# Nanobody variants against NH(3)-dependent NAD(+) synthetase

The target is NH(3)-dependent NAD(+) synthetase (nadE) from Coprothermobacter proteolyticus.

Target sequence: MNTAMEETQRIEQFLRKALVSERKHGYLIGVSGGLDSAVVLKLLVQAVGKENVLGLILPDRDTEKKSTTLARSLLEQEKVPYKVISMTPLLRHLGVYKDMPLFLLPTRGLKESIVRRFYNDYTKKLNKPVFFAQWEEPPTQLPYFYEGIAYYRIKHRVRMATLYYYAEKNDYLLVGCTNLSERLIGFYVKYGDDVCDVAPIAHLYKTEVRQLSEYLSVPEDIRNRPPSPDLIPGITDEYSLGINYETLDQILAGLEEGKTAEDLKQLFPADIVELVINQVKFTQKLEGKPYMLKRA

Starting nanobody, numbered sequentially along the chain: DVQLVESGGGLVQPGGSLRLSCAASGFNFDMYAVGWFRQAPGKEREFIGAISHSGSSTYYAVSEKGRFTISRDNSKNTLYLQMNSLRPEDTAVYYCAAQEGWHDLEDSSEFRYWGQGTLVTVSS

Predicted starting complex, target first:
């Protein structure tokens, strides 16, 4: 990564050029109360002005209250207009909340505890963290395994549909907040949060996004939060991955520099290195295109 | 039950002052931006101003600049409108309204919850 100043200037120019190329008047952004969307929001305001940005906050029943509070606070600090649109009625109508009967648990703390017990049991039975195991057929029946996958993935897809509706209503481009770490290991939902018109931080590792957040004066409350998709109670990015971002990004950066698996195993646990390398290779197969017959 | 209840309306002489209150119940007041509208007889509903959910931002119609002040007290679930230098033209029913977000504040159709209104009459 260039210096934070140089990289900010590069991204701002990119954002301005995209508006001109697409003949659009502004950007629509989903603001989650997390780090990545906060960095992108700051970059948008500096690039195109607050009057040309519209924020959407898209909570559902399971969204932590702090996430919504931080998102509102940031949008108001940046003086960006925003809407709050609950996804709960749509998700309820689809029956999503019945597939994961968390409503039987009276507190968020209890929901988090039970969800973490299922995740720990899955990790033990599958001998790998749940994120990496989701692509496998389990050798034994695991309760709520496929329901859990569908549960979090549909939330991203409903969010994507809502974001594009408002982007098109305003004749705006949809900006995405996926970073390079997420892209390389497939930590996104196909046809969900991977879908956007413009992706200004997709070339930056998560740890580089953190460096940029300091330069951009993103509030400490947001910078210090554990990264989380905030879709399932108790589940952060690093909990699902079983690897912290500092370790993950050092392995990924090592691979970019041409380091071998053997080089990386001298610095990091061998099982972690293999897990990351295999996931990067697997993710390259996750191109977002349907199977299609070639024209005869 | 969602309720917004305005109070503090009445008869006041030109040049006088009046403070309106709007008491909220049945929803999470501190999650909503709130604002004031008014409607004079035979006229369309007119935006006066709004204040963000935290109170950190205010926005006023250009025509009301300098005479009216909006404030809120989230601990009391109450929105206020301080009106100074009142004129006969300010005679109207005054409504409080709430939206989730901070957008299109002058568009009354973008507000979800409404009070029933309180009459303010400015007359000698």
């Amino acid at each position: 990564m260039n210096t934070a100043m140089e990289e900010t200037q590069r991204i701002e120019q990119f954002l301005r050029k995209a508006l001109v190329s697409e003949r659009k008047h502004g950007y629509l952004i989903g603001v989650s109360g997390g780090l990545d969307s906060a960095v992108v929001l700051k970059l948008l305001v500096q690039a195109v002005g607050k009057e040309n940005v519209l924020g959407l906050i898209l909570p559902d029943r399971d969204t932590e209250k702090k996430s919504t509070t931080l998102a509102r606070s940031l949008l108001e600090q940046e003086k960006v207009p925003y809407k709050v649109i609950s996804m709960t009625p749509l998700l309820r109508h689809l029956g999503v909340y019945k597939d994961m009967p968390l409503f039987l648990l009276p507190t968020r703390g209890l929901k988090e505890s039970i969800v973490r017990r299922f995740y720990n049991d899955y990790t033990k039975k599958l001998n790998k963290p749940v994120f990496f195991a989701q692509w496998e057929e389990p050798p034994t029946q695991l309760p709520y395994f496929y329901e859990g996958i569908a549960y979090y993935r549909i939330k991203h897809r409903v969010r994507m549909a809502t974001l594009y509706y408002y982007a098109e209503k305003n004749d705006y481009l949809l900006v995405g907040c996926t970073n390079l770490s997420e892209r390389l290991i497939g930590f996104y939902v196909k046809y969900g949060d991977d879908v956007c018109d413009v992706a200004p931080i997709a070339h930056l590792y998560k740890t580089e996004v953190r460096q940029l957040s300091e330069y951009l004066s993103v509030p400490e409350d947001i910078r210090n939060r554990p990264p989380s998709p905030d879709l399932i109670p108790g589940i952060t990015d690093e909990y699902s991955l079983g690897i912290n971002y500092e370790t993950l990004d050092q392995i990924l950066a090592g691979l970019e520099e041409g380091k071998t698996a053997e080089d990386l195993k001298q610095l990091f646990p061998a099982d972690i290195v293999e897990l990351v390398i295999n996931q990067v290779k697997f993710t390259q197969k996750l191109e977002g295109k349907p199977y299609m017959l070639k024209r005869a | 039950d969602v309720q917004l209840v305005e109070s503090g309306g009445g008869l006041v002489q030109p040049g006088g002052s009046l403070r309106l209150s709007c008491a909220a119940s049945g929803f999470n007041f501190d999650m909503y931006a709130v604002g004031w509208f008014r409607q004079a007889p035979g006229k369309e509903r007119e935006f006066i101003g709004a204040i963000s959910h935290s109170g950190s931002s205010t926005y006023y119609a250009v025509s009301e600049k300098g005479r009216f002040t909006i404030s809120r007290d989230n601990s009391k679930n109450t929105l206020y409108l301080q009106m100074n230098s009142l004129r006969p033209e300010d005679t109207a029913v005054y409504y409080c309204a709430a939206q989730e977000g901070w957008h299109d504040l002058e568009d009354s159709s973008e507000f979800r919850y409404w009070g029933q209104g309180t009459l303010v009459t400015v007359s000698s």

However plausible they look, the structures and binding effects described here are all computed rather than measured.

## CDR2 and the target helix

The binder's His53 rests against target Arg72 and hydrogen-bonds to Glu76, which binder Ser56 only grazes. What is the binding outcome of H53Y and S56N together?

A predicted improvement, and this mutant becomes the baseline. Tyr53 lies against Arg72 and Glu76 and hydrogen-bonds to the backbone of target Ser73. Binder Ser52 and the Asn56 backbone gain hydrogen bonds to Glu76, while binder Met31 loses its backbone bond to Arg72. The richer network around Glu76 may explain the gain, but neither change can be credited alone.

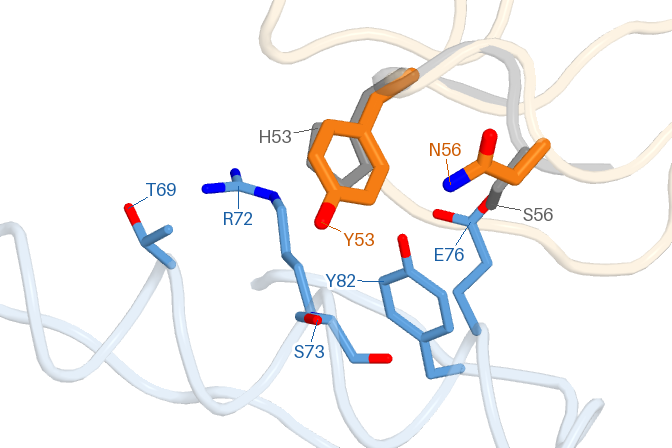
H53Y and S56N near target Arg72, Ser73 and Glu76, with old side chains gray, new ones orange and target residues blue. These views use one predicted model apiece and draw its polar contacts as dashes; a bond that most other predictions lack is treated as absent in the text.

Binder Ser57 makes only slight contact with target Glu76. If the binder carried S57G, would its binding get stronger?

No, it is predicted to weaken sharply, and the mutant cannot be placed reliably on the target. So small a contact does not explain the loss; glycine may make the loop too flexible.

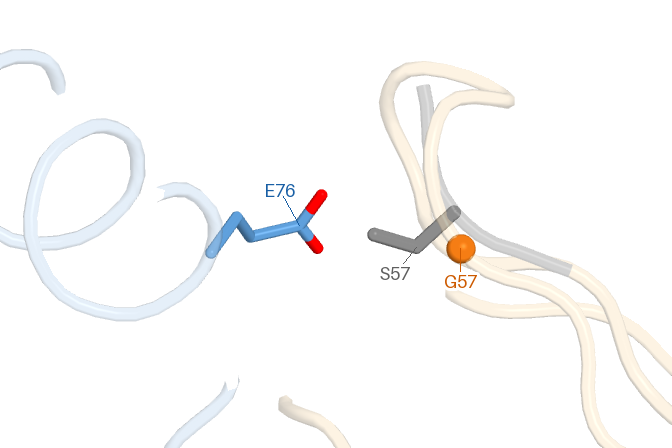
S57G beside target Glu76.

## CDR3 and the target strand

Binder His103 leans on target Tyr82 and Lys83. What happens to binding in the H103D mutant?

It is expected to fall steeply, and no dependable binding position emerges. Although lysine offers an opposite charge nearby, a short, strongly hydrated aspartate probably cannot replace the ring's packing.

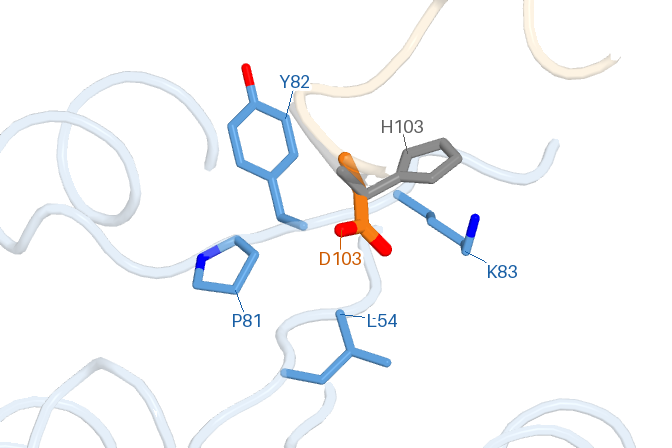
H103D among target Leu54, Pro81, Tyr82 and Lys83.

Binder Glu110, salt-bridged to target Lys83 in the starting design, only brushes it in the baseline. Is the effect of E110P on affinity positive, negative or null?

Strongly negative in the prediction, with the bound arrangement left uncertain. Proline removes a negative charge and restricts the backbone, so it may both weaken the attraction to Lys83 and distort CDR3.

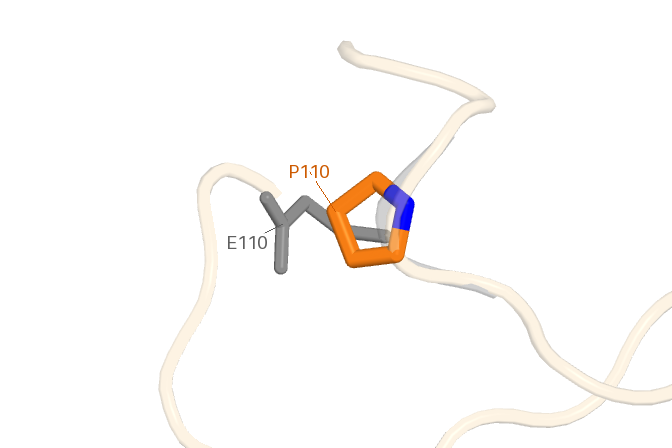
E110P, with the old binder overlaid on the new pose and no target residue near enough to draw.

## CDR1 beside Arg72

Binder Met31 lies against target Arg72. Does M31Y impair binding?

Yes, modelled binding is impaired. Tyr31 still meets Arg72, but binder Tyr53 loses its hydrogen bond to target Ser73, and binder Glu100 its salt bridge with Arg72. The bulky ring may shift these neighbouring contacts.

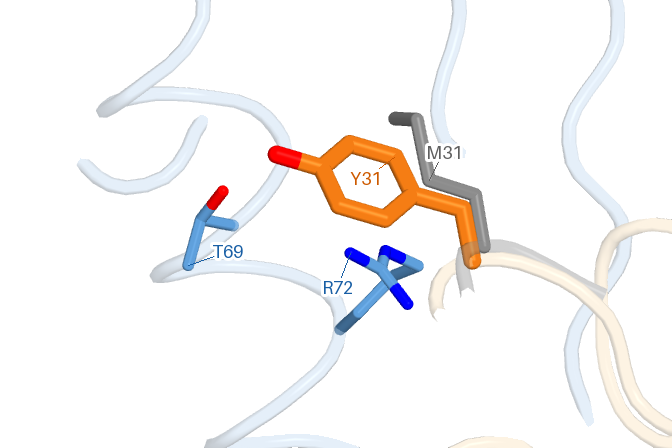
M31Y beside target Thr69 and Arg72.

Would I regret ordering M31L, which puts leucine in place of that same methionine against Arg72?

Probably; predicted binding gets worse. Leu31 keeps the contact, and binder Glu100 adds packing against Arg72, so the contacts do not account for the decline.

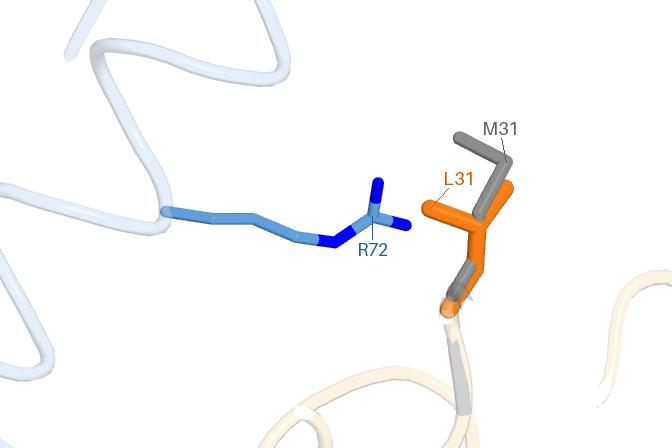
M31L beside target Arg72.

With Met31 still resting on target Arg72 in the baseline, what is the binding outcome of M31E?

A computed improvement, and Glu31 joins the baseline. It too lies against Arg72, with no new bond appearing. Its negative charge plausibly suits a patch bearing the target's positive Arg72 and Lys65.

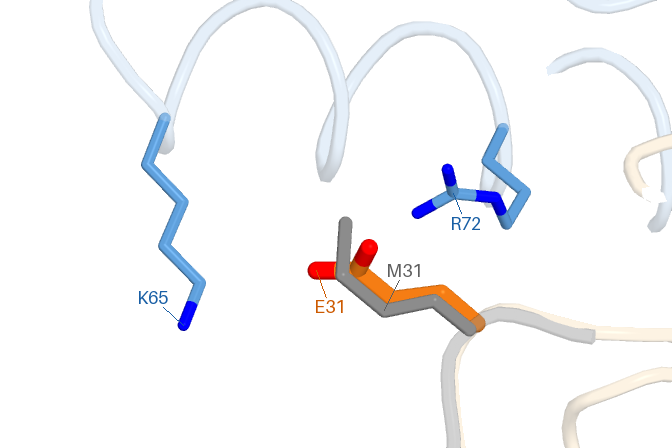
M31E near target Lys65 and Arg72.

## Where the loops meet at Arg72

Binder Glu100 forms a salt bridge with target Arg72, and touches target Val84 through both packing and a backbone-to-backbone hydrogen bond. Would E100V make binding stronger?

No, it is expected to become far weaker, and no trustworthy complex results. Valine cannot form the salt bridge, which probably helps anchor CDR3.

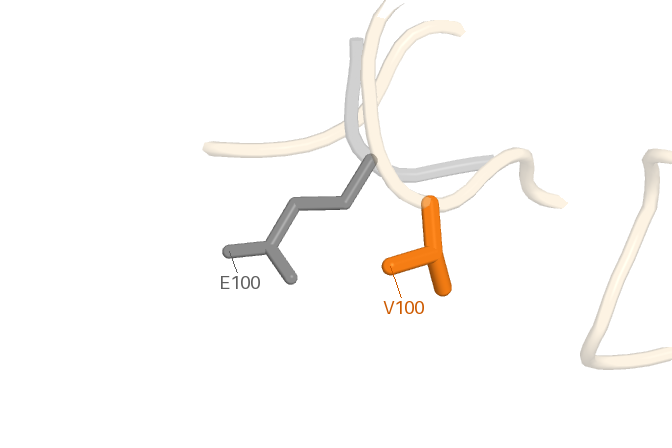
E100V, with the old binder superimposed on the new pose and no target residue within drawing range.

Binder Glu31 sits against target Arg72. What happens to binding in the E31R mutant?

Predicted binding drops a long way, and the binder's placement becomes unreliable. Repulsion from target Arg72 and Lys65 is a likely cause, consistent with glutamate faring best at this position.

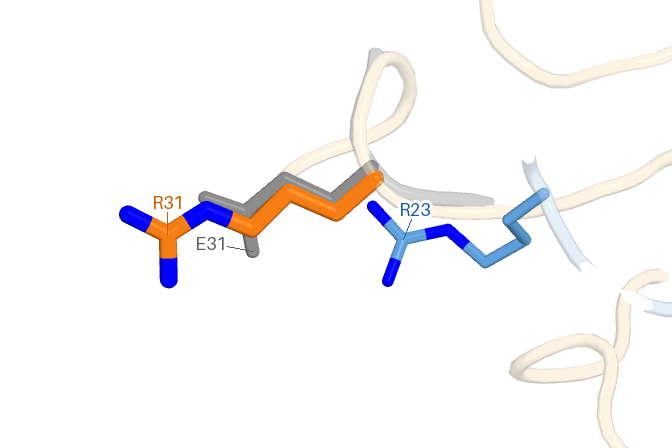
E31R, with the old binder overlaid on the new pose and target Arg23 shown.

Binder Tyr53 presses on target Arg72 and Glu76, and in this baseline hydrogen-bonds to both Glu76 and the Ser73 backbone. Is the effect of Y53A on affinity positive, negative or null?

The computed effect is negative and large, leaving no convincing bound structure. Alanine has neither the ring nor the hydroxyl, so it presumably gives up packing and hydrogen bonds at once.

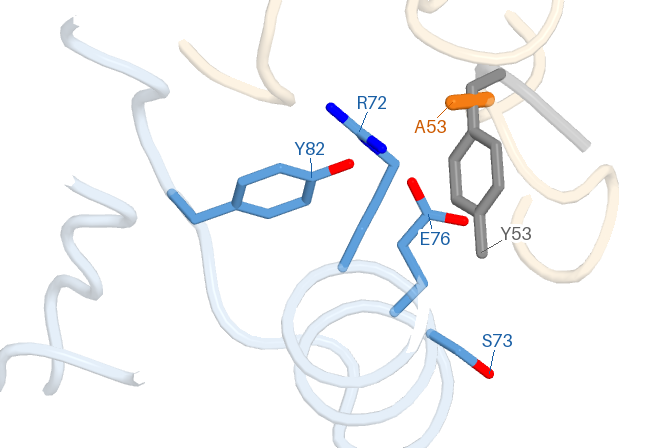
Y53A near target Arg72, Ser73, Glu76 and Tyr82.

## CDR3 around Leu54, Lys83 and Val84

Binder His103 still contacts target Tyr82 and Lys83. Does H103W impair binding?

No, predicted binding stays about the same, and the baseline keeps histidine. Trp103 retains both contacts and also reaches target Leu54 and Leu56. The cost of fitting a larger ring may offset this extra packing.

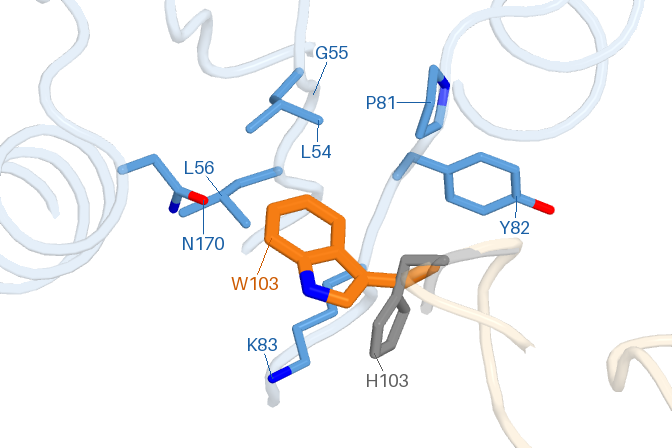
H103W among target Leu54, Leu56, Tyr82 and Lys83.

Is H103Y, another replacement for the histidine on Tyr82 and Lys83, a change I would regret ordering?

No, it improves modelled binding and enters the baseline. Tyr103 rests on target Leu54 and Lys83, giving up Tyr82, while binder Glu31 gains a salt bridge with target Lys65. Tryptophan also reaches Leu54, so that contact alone seems insufficient; tyrosine may fit in a way that seats the whole binder better.

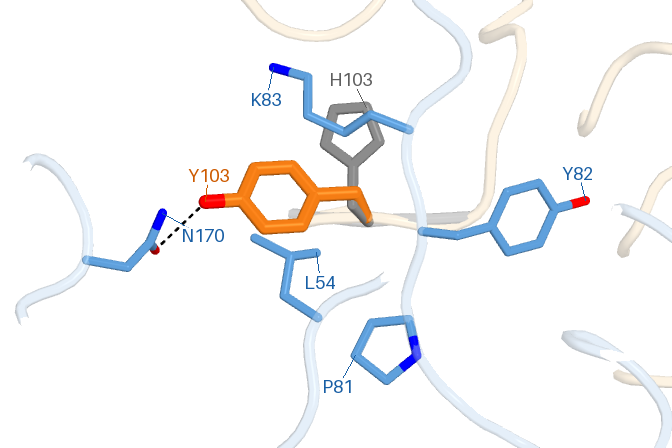
H103Y among target Leu54, Tyr82 and Lys83.

With binder Tyr103 now against target Leu54 and Lys83, what is the binding outcome of Y103Q?

A large predicted reduction, with no clear docking position. Glutamine, like aspartate, is polar and lacks a ring, which suggests that this site favors a flat aromatic face.

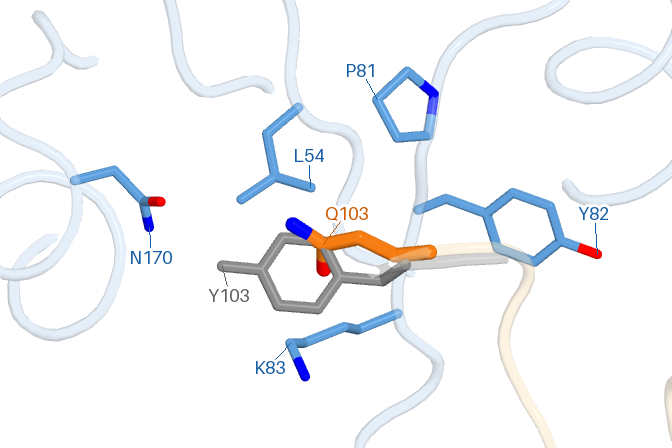
Y103Q among target Leu54, Tyr82 and Lys83.

Binder Glu100 still pairs with target Arg72 and holds its packing and backbone bond with Val84. If the binder carried E100Y, would it bind more strongly?

No, it is predicted to bind much more weakly. Tyr100 keeps both Val84 contacts but lacks the salt bridge. Binder Glu31 also loses its bridge to target Lys65, and Tyr53 its hold on target Glu76, although binder Ser57 gains hydrogen bonds to Glu76. Together with E100V, this points to the negative charge as the important feature at position 100.

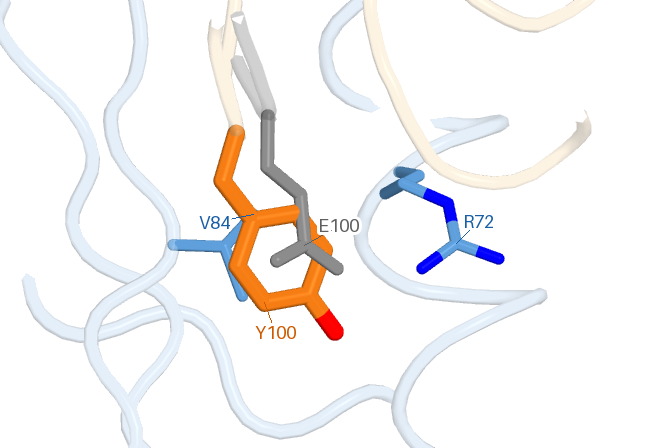
E100Y near target Arg72 and Val84.

## The whole interface

The best design carries M31E, H53Y, S56N and H103Y. It is predicted to bind far better than the starting nanobody, with moderate confidence in the modelled interface.

Final sequence: DVQLVESGGGLVQPGGSLRLSCAASGFNFDEYAVGWFRQAPGKEREFIGAISYSGNSTYYAVSEKGRFTISRDNSKNTLYLQMNSLRPEDTAVYYCAAQEGWYDLEDSSEFRYWGQGTLVTVSS

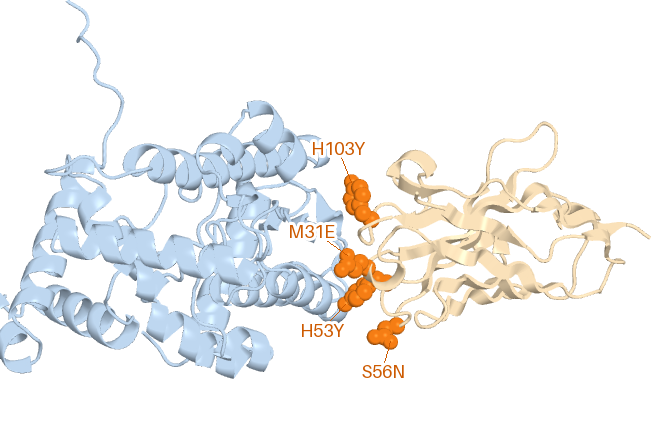
The final complex, with the target pale blue, the binder pale orange and the side chains that differ from the start as orange spheres.

What does this target want from a binder?

The predictions favor glutamate at binder positions 31 and 100, facing target Lys65 and Arg72. They favor tyrosine at 53, where it covers Arg72 and joins binder Ser52 and Ser54 in hydrogen-bonding to target Glu76; the accompanying Asn56 is never tested alone. Along the target strand, binder Trp102, which is never varied, packs and pairs backbones with Tyr82, while binder Glu110 forms a salt bridge with Lys83. Position 103 does best with an aromatic ring, preferably tyrosine against target Leu54 and Lys83.

The predictions argue against arginine, leucine or tyrosine at binder position 31, uncharged replacements at 100, alanine at 53 and polar side chains without a ring at 103. They also disfavor glycine at 57 and proline at 110, where loop shape may matter even when direct contact is slight.